# Minibinder notes: the RNA polymerase alpha C-terminal domain of Desulfitobacterium metallireducens

The site asks a binder to do two things at once. Its middle is greasy, built from aromatic rings, a proline and a valine that gain from being covered. Around them sit lysines and an arginine, whose positive charges are costly to bury without an acidic or polar partner. A binder therefore has to bring oily side chains and acids, each to the right place.

The target is the C-terminal domain-containing protein of the RNA polymerase alpha subunit from Desulfitobacterium metallireducens. The structures and the binding changes described here are all a model's predictions; none was observed in an experiment.

Target sequence: MGLVEEDNEWEESCSMVIEGKATRFICDLCQKEYSTREAAEKCQEWCQRFVDSPNLTNLKLSPRVFNALYRAKIYTVSDLKKHSEEELLVIEGFGRKSVLEVREKLKQYEEVL

Starting binder: QLSEEERREELIKELEQELEIAKELREILGNDEEVDFQVDLMLESFEDFVENKDSNETLEDFLYLVPFIVNRMLQRVLARQ

A model of the two together, with the target as the first chain:
């Protein structure tokens, strides 16, 4: 049903059957579309967090360590730095080896800046 | 209004769609070690979250990260012109 050429040539004075488009809300930081404003706003808040602080994929963590941090709701470098190493040790699946990996990868990330 | 299981199926489908786009963009970007690592990590993490029956909240939180990374990859493709 692609009768429209992208222009606004559909402006006519007479009534007719017009194919309508559903309202879409778009997160401007990742371009994902949502059917509700609330969902798009939630997405924008999340994307803004990733703009404000690098997400953890930038640290080149092993999947095991990344997943454990994600399950613990640690999503950004800023979030990670707010936790002491003692606090990290209480995370499920997170032992001394995981803490050492985080320490090493944070050091490497900051040295490349 | 979706049940928790229907919500989970929807989340999984959306993540699969985004990750397919990520794989396509990886091919376009070529031999880019940073992109390769990010895509491999996202794929492995997704598989682990599904297989370990992680909560819908974990999947939802991951669905906010993946499209962000995909959009960044897309911008890199567009900037190569």
């Amino acid at each position: 049903m692609g009768l429209v050429e992208e222009d606004n040539e559909w402006e006519e004075s007479c009534s007719m059957v017009i194919e309508g488009k559903a309202t879409r809300f778009i997160c401007d930081l990742c371009q994902k579309e949502y059917s509700t404003r609330e969902a798009a706003e939630k997405c924008q808040e999340w994307c803004q967090r990733f703009v404000d602080s690098p997400n953890l994929t930038n640290l080149k963590l092993s999947p095991r360590v990344f997943n454990a941090l994600y399950r613990a709701k640690i999503y950004t470098v800023s979030d990670l730095k707010k936790h002491s190493e003692e606090e990290l040790l209480v995370i499920e699946g997170f032992g001394r080896k995981s803490v050492l990996e985080v320490r090493e990868k944070l050091k490497q990330y900051e040295e490349v800046l | 209004q979706l049940s928790e299981e229907e919500r989970r199926e929807e989340l999984i489908k959306e993540l699969e769609q985004e990750l397919e786009i990520a794989k396509e963009l990886r091919e376009i970007l070529g031999n880019d070690e940073e992109v390769d690592f990010q895509v491999d990590l996202m794929l492995e993490s997704f598989e682990d979250f599904v297989e370990n029956k992680d909560s819908n909240e974990t999947l939802e939180d991951f669905l906010y990260l993946v499209p962000f990374i995909v959009n960044r990859m897309l911008q890199r493709v567009l900037a190569r012109q």

In the starting model, the binder's helix 2 ran along the target's Thr57, Lys60, Pro63, Phe66, Asn67, Tyr70 and Arg71. Its helix 3 covered Trp46, Cys47, Phe50 and Val51, and helix 1 added a salt bridge from Glu14 to the target's Lys32. Each round was compared with the reference, the best design so far. Mutations were carried forward only when predicted binding improved; otherwise the next round began from the same reference.

1. Computationally, the binder carrying tyrosine in place of Phe37, asparagine in place of Leu41 and arginine in place of Asn71 bound unfavorably compared with the reference. In helix 2, Tyr37 kept Phe37's contact with the target's Lys60, and added Thr57 and a hydrogen bond to the backbone of Leu61. Leu41 had covered the target's Thr57, Pro63 and Phe66, which Asn41 only grazed. In helix 3, Arg71 still met Cys30 but lost Asn71's hydrogen bond to the backbone of Leu29. Polar asparagine probably suited the greasy patch poorly.

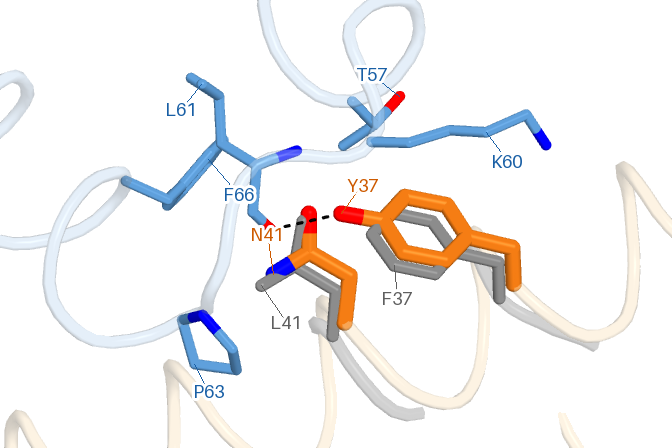
Close-up of asparagine in place of Leu41 and tyrosine in place of Phe37, with the old side chains gray, the new ones orange and the target's Thr57, Lys60, Leu61, Pro63 and Phe66 blue. Each close-up shows one of several predicted models, with close polar atoms joined by dashes; the discussion ignores those that don't recur across predictions.

2. Introducing tyrosine in place of Leu41, glutamine in place of Glu44 and serine in place of Pro67 was predicted to lower binding to the target by a wide margin. The binder settled in a different pose. Tyr41 and Gln44, both in helix 2, held no lasting contact, whereas Leu41 had covered Thr57, Pro63 and Phe66, and Glu44 had rested on Pro63. In helix 3, Pro67 had touched the target's Cys30 and Lys32; Ser67 instead met Arg64, and its backbone hydrogen-bonded to Asn67. With the whole binder displaced, no single mutation can be blamed.

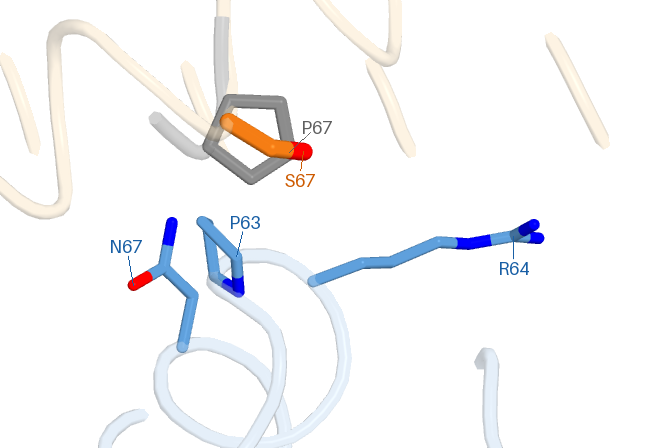
Close-up of serine in place of Pro67, the old binder laid onto the new pose, with the target's Pro63, Arg64 and Asn67.

3. Lysine in place of Glu34, phenylalanine in place of Leu41 and methionine in place of Asn71, applied to this binder, were predicted to yield a much looser binder of the target. Phe41 touched the same three target residues as Leu41. Met71 kept Cys30 and gained Gln31, but gave up the hydrogen bond to Leu29's backbone. Glu34, at the edge of helix 2, had brushed the target's Lys60; Lys34 did not, perhaps because like charges repel. Elsewhere, the binder's Asp61 gained Tyr70 while Phe49 lost Arg71. These changes do not account for so large a drop.

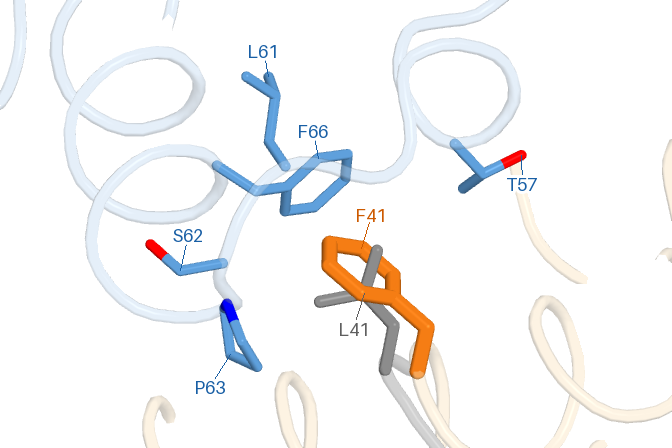
Close-up of phenylalanine in place of Leu41, with the target's Thr57, Leu61, Ser62, Pro63 and Phe66.

4. Computationally, the binder carrying tyrosine in place of Phe62 and tryptophan in place of Phe68 bound unfavorably compared with the reference. Both positions are in helix 3. Tyr62 still lay against the target's Phe66 and Tyr70. Trp68 kept Cys47, Phe50 and Val51 and reached Leu29 as well, while the binder's Glu18 gained a salt bridge to Lys32. The contacts grew, so they do not explain the loss.

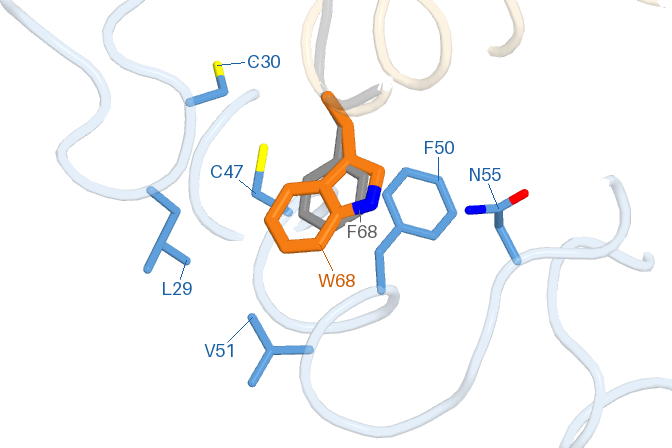
Close-up of tryptophan in place of Phe68, with the target's Leu29, Cys30, Cys47, Phe50, Val51 and Asn55.

5. Introducing aspartate in place of both Phe37 and Leu65 was predicted to lower binding to the target severely. Phe37 had lain on Lys60 from helix 2, and Leu65, in helix 3, had filled a spot between the target's Phe50, Asn55 and Tyr70. Neither aspartate kept a steady contact, and the binder moved to another pose. A charged group in Leu65's greasy surroundings is a plausible cause, though the two mutations were not separated.

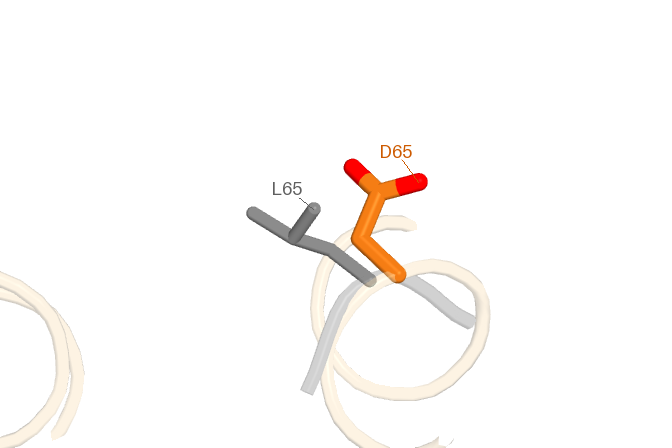
Close-up of aspartate in place of Leu65, the old binder laid onto the new pose, with no target residue close enough to be drawn.

6. Glutamate in place of Asp48 and glutamine in place of Leu65, applied to this binder, were predicted to yield a far looser binder of the target. In helix 2, Asp48 had hydrogen-bonded to the target's Asn67 and formed a salt bridge with Arg71. Glu48 has the same charge on a longer side chain, yet it held neither partner. Gln65 also lost Leu65's contacts, and the pose shifted. Glutamine's polarity probably fitted poorly beside Phe50 and Tyr70.

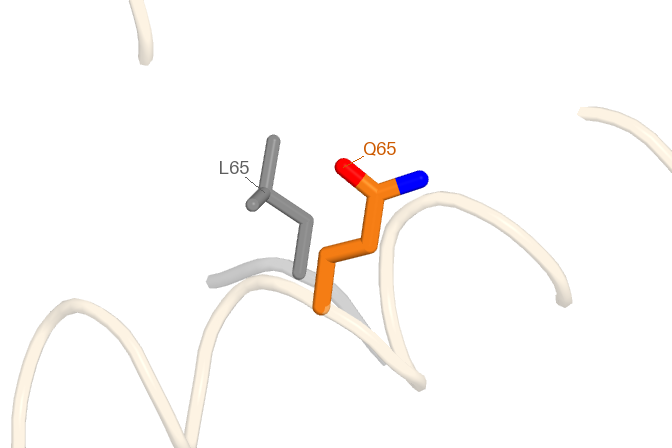
Close-up of glutamine in place of Leu65, the old binder laid onto the new pose, with no target residue close enough to be drawn.

7. Computationally, the binder carrying histidine in place of Ser45 and isoleucine in place of Asp61 bound very unfavorably compared with the reference. Ser45, in helix 2, had touched the target's Phe66 and hydrogen-bonded to Asn67; His45 touched both without that bond. In helix 3, Asp61 had joined Lys73 by a salt bridge and hydrogen-bonded to Tyr75, with a further bond from its backbone to Tyr70. Ile61 kept only nonpolar contact with Trp46, Tyr70 and Tyr75. Glu14's salt bridge to Lys32 and Phe49's contact with Arg71 also went. The contacts cannot divide the cost between the two mutations.

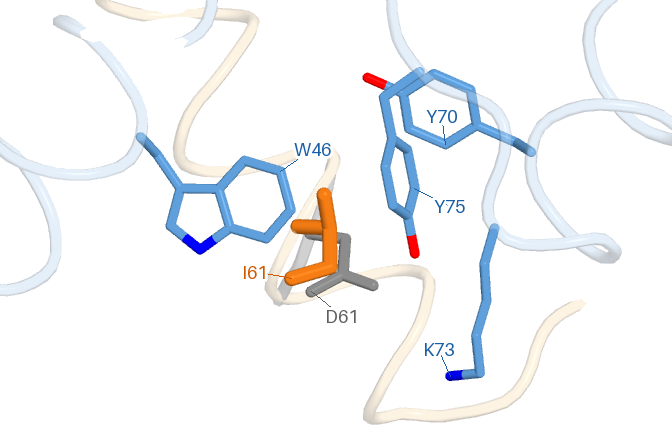
Close-up of isoleucine in place of Asp61, with the target's Trp46, Tyr70, Lys73 and Tyr75.

8. Introducing glycine in place of Asn52, leucine in place of Phe62 and isoleucine in place of Pro67 was predicted to lower binding to the target heavily. Asn52, near the end of helix 2, had only grazed Arg71, and Gly52 made no steady contact. Leu62 lost the target's Phe66 and Tyr70. Ile67 left Cys30 and Lys32 for Pro63 and Arg64, with a backbone hydrogen bond to Asn67. The whole pose had changed; glycine, which loosens helices, may have contributed.

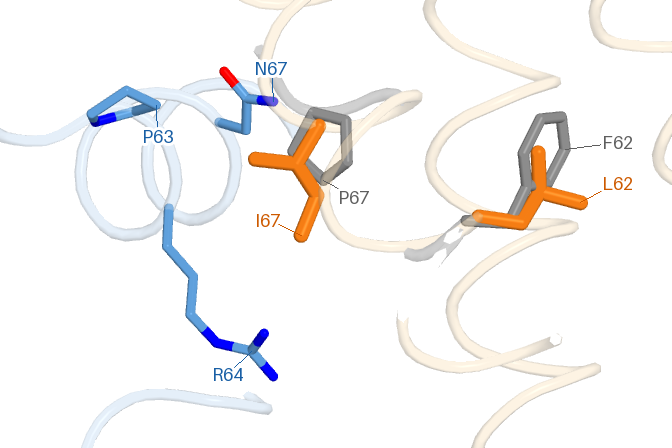
Close-up of isoleucine in place of Pro67 and leucine in place of Phe62, the old binder laid onto the new pose, with the target's Pro63, Arg64 and Asn67.

9. Lysine in place of Glu44 and tyrosine in place of Phe68, applied to this binder, were predicted to yield a far looser binder of the target. Glu44 had rested on the target's Pro63, and Phe68 had been buried against Cys47, Phe50 and Val51. Both contacts vanished as the binder took up another pose. Tyrosine's added hydroxyl was probably unwelcome in that oily pocket, but Lys44 may have mattered too.

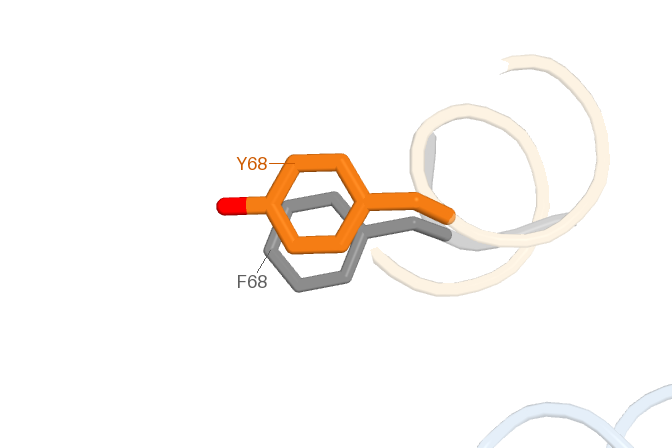
Close-up of tyrosine in place of Phe68, the old binder laid onto the new pose, with no target residue close enough to be drawn.

10. Computationally, the binder carrying leucine in place of Glu44 and histidine in place of Ser45 bound far less favorably than the reference. These neighbors in helix 2 had met the target's Pro63, and Phe66 and Asn67, respectively. The model gave no placement reliable enough to read new contacts from. Nor do the old ones explain the result: leucine should in principle suit a proline.

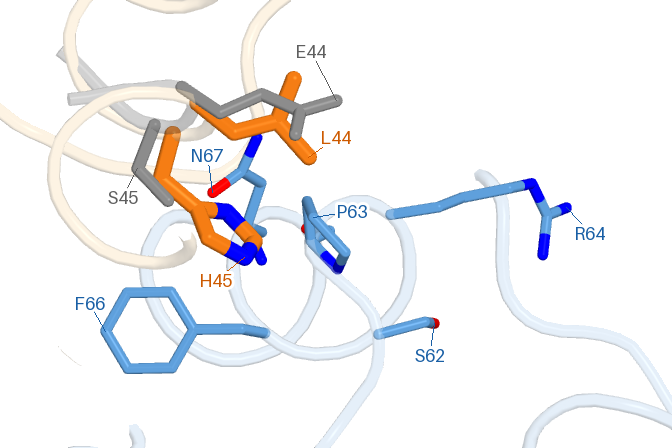
Close-up of histidine in place of Ser45 and leucine in place of Glu44, the variant laid onto the earlier design's pose, with the target's Ser62, Pro63, Arg64, Phe66 and Asn67.

11. Introducing aspartate in place of Ser45 and tyrosine in place of Phe62 was predicted to lower binding to the target drastically. Ser45 had combined contact with Phe66 and a hydrogen bond to Asn67, while Phe62 had covered Phe66 and Tyr70. Again the predicted placement was too uncertain to interpret. A negative charge beside Phe66 may have been unfavorable.

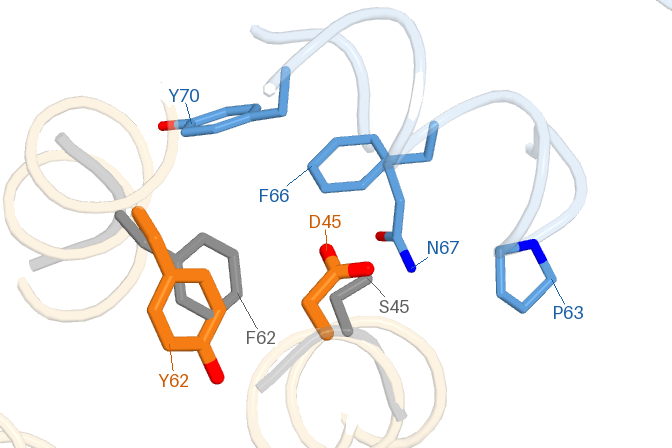
Close-up of aspartate in place of Ser45 and tyrosine in place of Phe62, the variant laid onto the earlier design's pose, with the target's Pro63, Phe66, Asn67 and Tyr70.

12. Valine in place of Glu34 and tyrosine in place of Phe37, applied to this binder, were predicted to yield a tighter binder of the target. Val34 lost Glu34's glancing touch on Lys60. Tyr37 kept Phe37's contact with Lys60, added Thr57 and Leu61, and hydrogen-bonded to Leu61's backbone. Tyrosine probably helped by keeping the ring while adding a polar group, though Val34's share is unknown. Both mutations entered the reference.

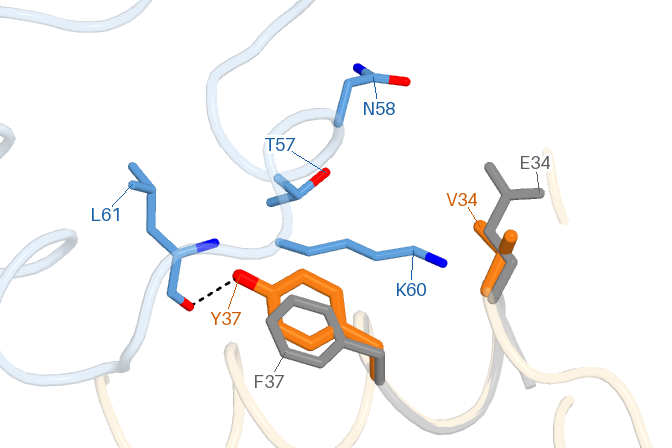
Close-up of tyrosine in place of Phe37 and valine in place of Glu34, with the target's Thr57, Asn58, Lys60 and Leu61.

13. Computationally, the binder carrying isoleucine in place of Leu41 and leucine in place of Glu57 bound much less favorably than the new reference. Leu41 had covered Thr57, Pro63 and Phe66; Glu57, at the start of helix 3, had formed a salt bridge with the target's Lys73. No trustworthy placement emerged, so the new contacts are unknown. Leucine could not replace Glu57's charge, which may be part of the reason.

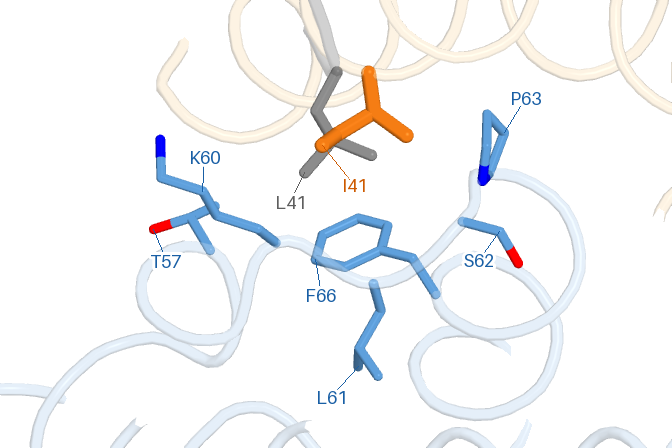
Close-up of isoleucine in place of Leu41, with the target's Thr57, Lys60, Leu61, Ser62, Pro63 and Phe66.

14. Introducing tyrosine in place of Phe49, histidine in place of Asn52 and lysine in place of Glu57 was predicted to lower binding to the target. In helix 2, Tyr49 gained a hydrogen bond to Asn67 and kept Arg71, but lost Phe49's contact with Tyr70. His52 grazed Arg71 as Asn52 had. Lys57 put a positive charge close to the target's Lys73, and Asp61's salt bridge to that lysine disappeared. Repulsion there is the likeliest cause.

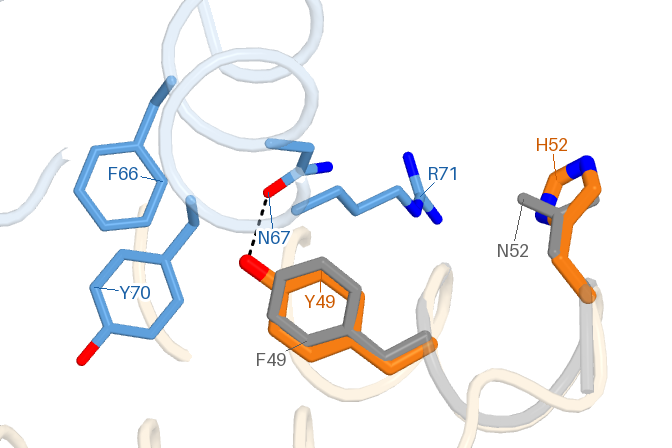
Close-up of tyrosine in place of Phe49 and histidine in place of Asn52, with the target's Phe66, Asn67, Tyr70 and Arg71.

15. Glutamate in place of Asp61, phenylalanine in place of Tyr64 and glycine in place of Leu65, applied to this binder, were predicted to yield a far looser binder of the target. Phe64 kept Tyr64's contacts with Lys42, Cys43 and Trp46. Glu61 exchanged the salt bridge to Lys73 for one to Arg49. Gly65, with no side chain to offer, lost Phe50, Asn55, Phe66 and Tyr70, probably a serious gap. Glu14, Ser45 and Pro67 also lost contacts, with Lys32, Phe66 and Cys30 respectively.

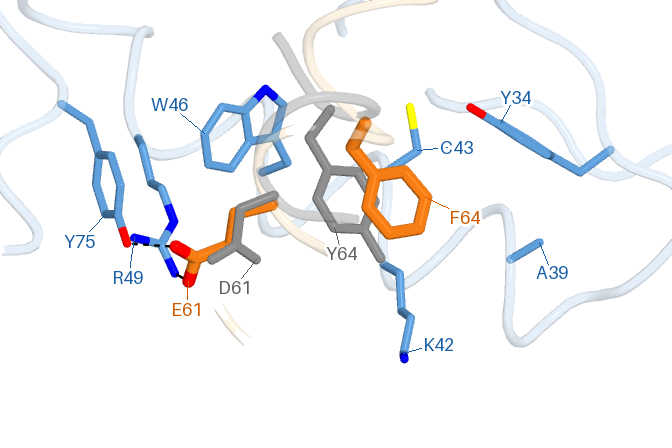
Close-up of glutamate in place of Asp61 and phenylalanine in place of Tyr64, with the target's Tyr34, Ala39, Lys42, Cys43, Trp46, Arg49 and Tyr75.

16. Computationally, the binder carrying alanine in place of Ser45, glutamine in place of Glu57 and leucine in place of Phe68 bound far less favorably than the reference. The lost originals had served Phe66 and Asn67, Lys73, and the Cys47, Phe50 and Val51 pocket, in that order. The model was unsure where this binder sat. Alanine's side chain cannot make Ser45's hydrogen bond, which may have hurt, but three mutations together hide their separate costs.

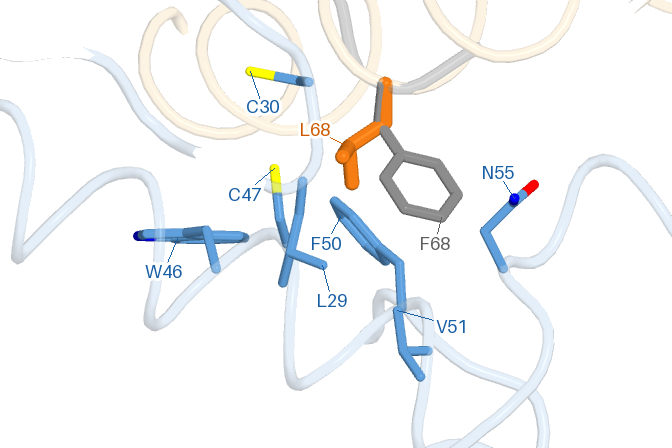
Close-up of leucine in place of Phe68, the variant laid onto the earlier design's pose, with the target's Leu29, Cys30, Trp46, Cys47, Phe50, Val51 and Asn55.

17. Introducing leucine in place of both Glu14 and Glu60 and tyrosine in place of Arg72 was predicted to lower binding to the target. Leu14 could not keep helix 1's salt bridge to Lys32, although nearby Glu18 took it over. In helix 3, Glu60 and Arg72 had only skimmed Lys42 and Val51, and their replacements made no steady contact. Asp61 gained Tyr70, while Pro67 lost Cys30. Removing two acids near target lysines may have weakened the charge match.

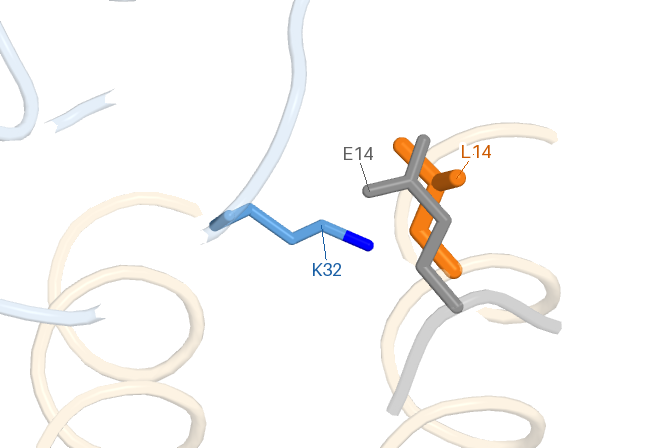
Close-up of leucine in place of Glu14, with the target's Lys32.

18. Valine in place of Glu44 and aspartate in place of Tyr64, applied to this binder, were predicted to yield a far looser binder of the target. Val44 still met Pro63. Asp64 kept Trp46 but lost Lys42 and Cys43, and contacts from Glu14 to Lys32, Asp61 to Trp46 and Pro67 to Cys30 went as well. Small, charged aspartate was probably a poor substitute for an aromatic ring beside Trp46.

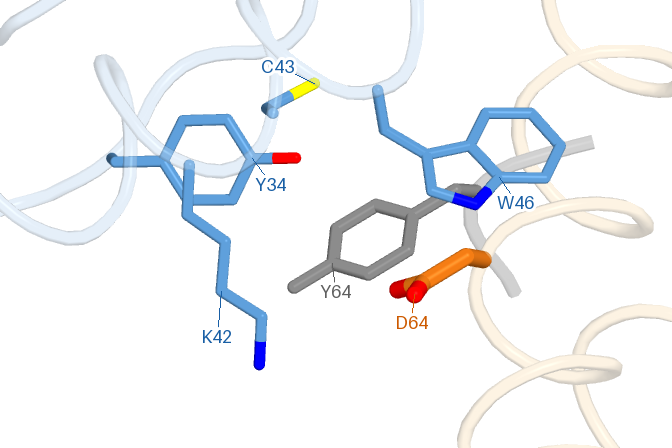
Close-up of aspartate in place of Tyr64, with the target's Tyr34, Lys42, Cys43 and Trp46.

19. Computationally, the binder carrying alanine in place of Asp61, leucine in place of Phe62 and histidine in place of Tyr64 bound favorably compared with the reference. Ala61 gave up Asp61's hydrogen bonds and salt bridge but stayed against Trp46, Tyr70 and Tyr75. Leu62 only skimmed Tyr70, and His64 kept Cys43 and Trp46. Glu18 now paired with Lys32 and Glu60 with Lys42, while Glu57 also lay along Lys73. That remaining acid may have made Asp61's charge dispensable. All three mutations were carried forward, with no way to rank them.

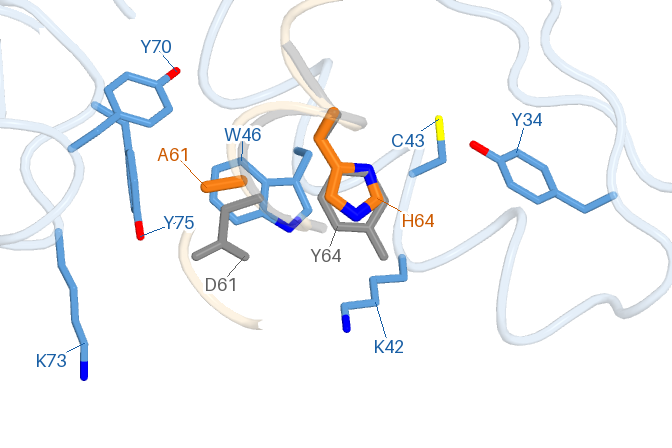
Close-up of alanine in place of Asp61 and histidine in place of Tyr64, with the target's Tyr34, Lys42, Cys43, Trp46, Tyr70, Lys73 and Tyr75.

The best design overall was this last one, which carries Val34, Tyr37, Ala61, Leu62 and His64 relative to the start and was predicted to bind better than it.

Final binder: QLSEEERREELIKELEQELEIAKELREILGNDEVVDYQVDLMLESFEDFVENKDSNETLEALLHLVPFIVNRMLQRVLARQ

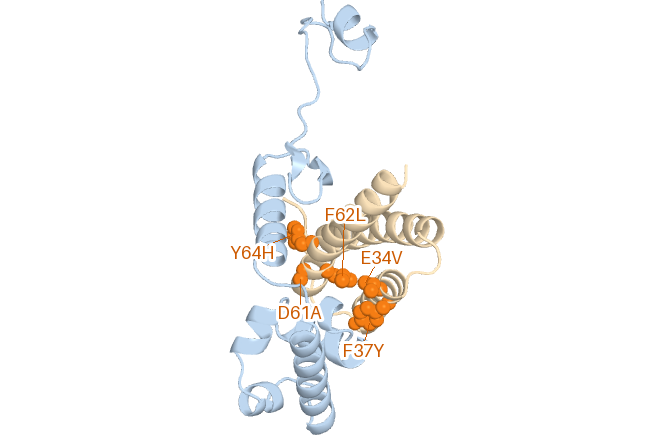
The whole final complex, target pale blue and binder pale orange, with the side chains that differ from the start as orange spheres.

What this target wants from a binder

The predictions favor an oily core. Leu41 over the target's Thr57, Pro63 and Phe66, Leu65 near Phe50, and Phe68 against Cys47, Phe50 and Val51 are best left alone: every replacement tried there accompanied a loss, including other nonpolar ones at 41 and 68. Position 37 favors tyrosine, which keeps a ring and adds a hydrogen bond, though it succeeded only alongside Val34 and failed alongside Asn41 and Arg71.

Around that core, the predictions favor acids facing the lysines and arginine: Glu57 for Lys73, Asp48 for Arg71, and Glu18 or Glu14 for Lys32. Lysine at 57 is the clearest thing to avoid. Ser45 and Glu44 in helix 2 and Pro67 in helix 3 also did badly whenever replaced, always in company, so their own importance is likely but unproven.

Positions 61, 62 and 64 have more room. Alanine, leucine and histidine worked there as a set, while other choices came with losses that their partners may have caused. Keeping an aromatic ring at 64 looks sensible, and aspartate there does not.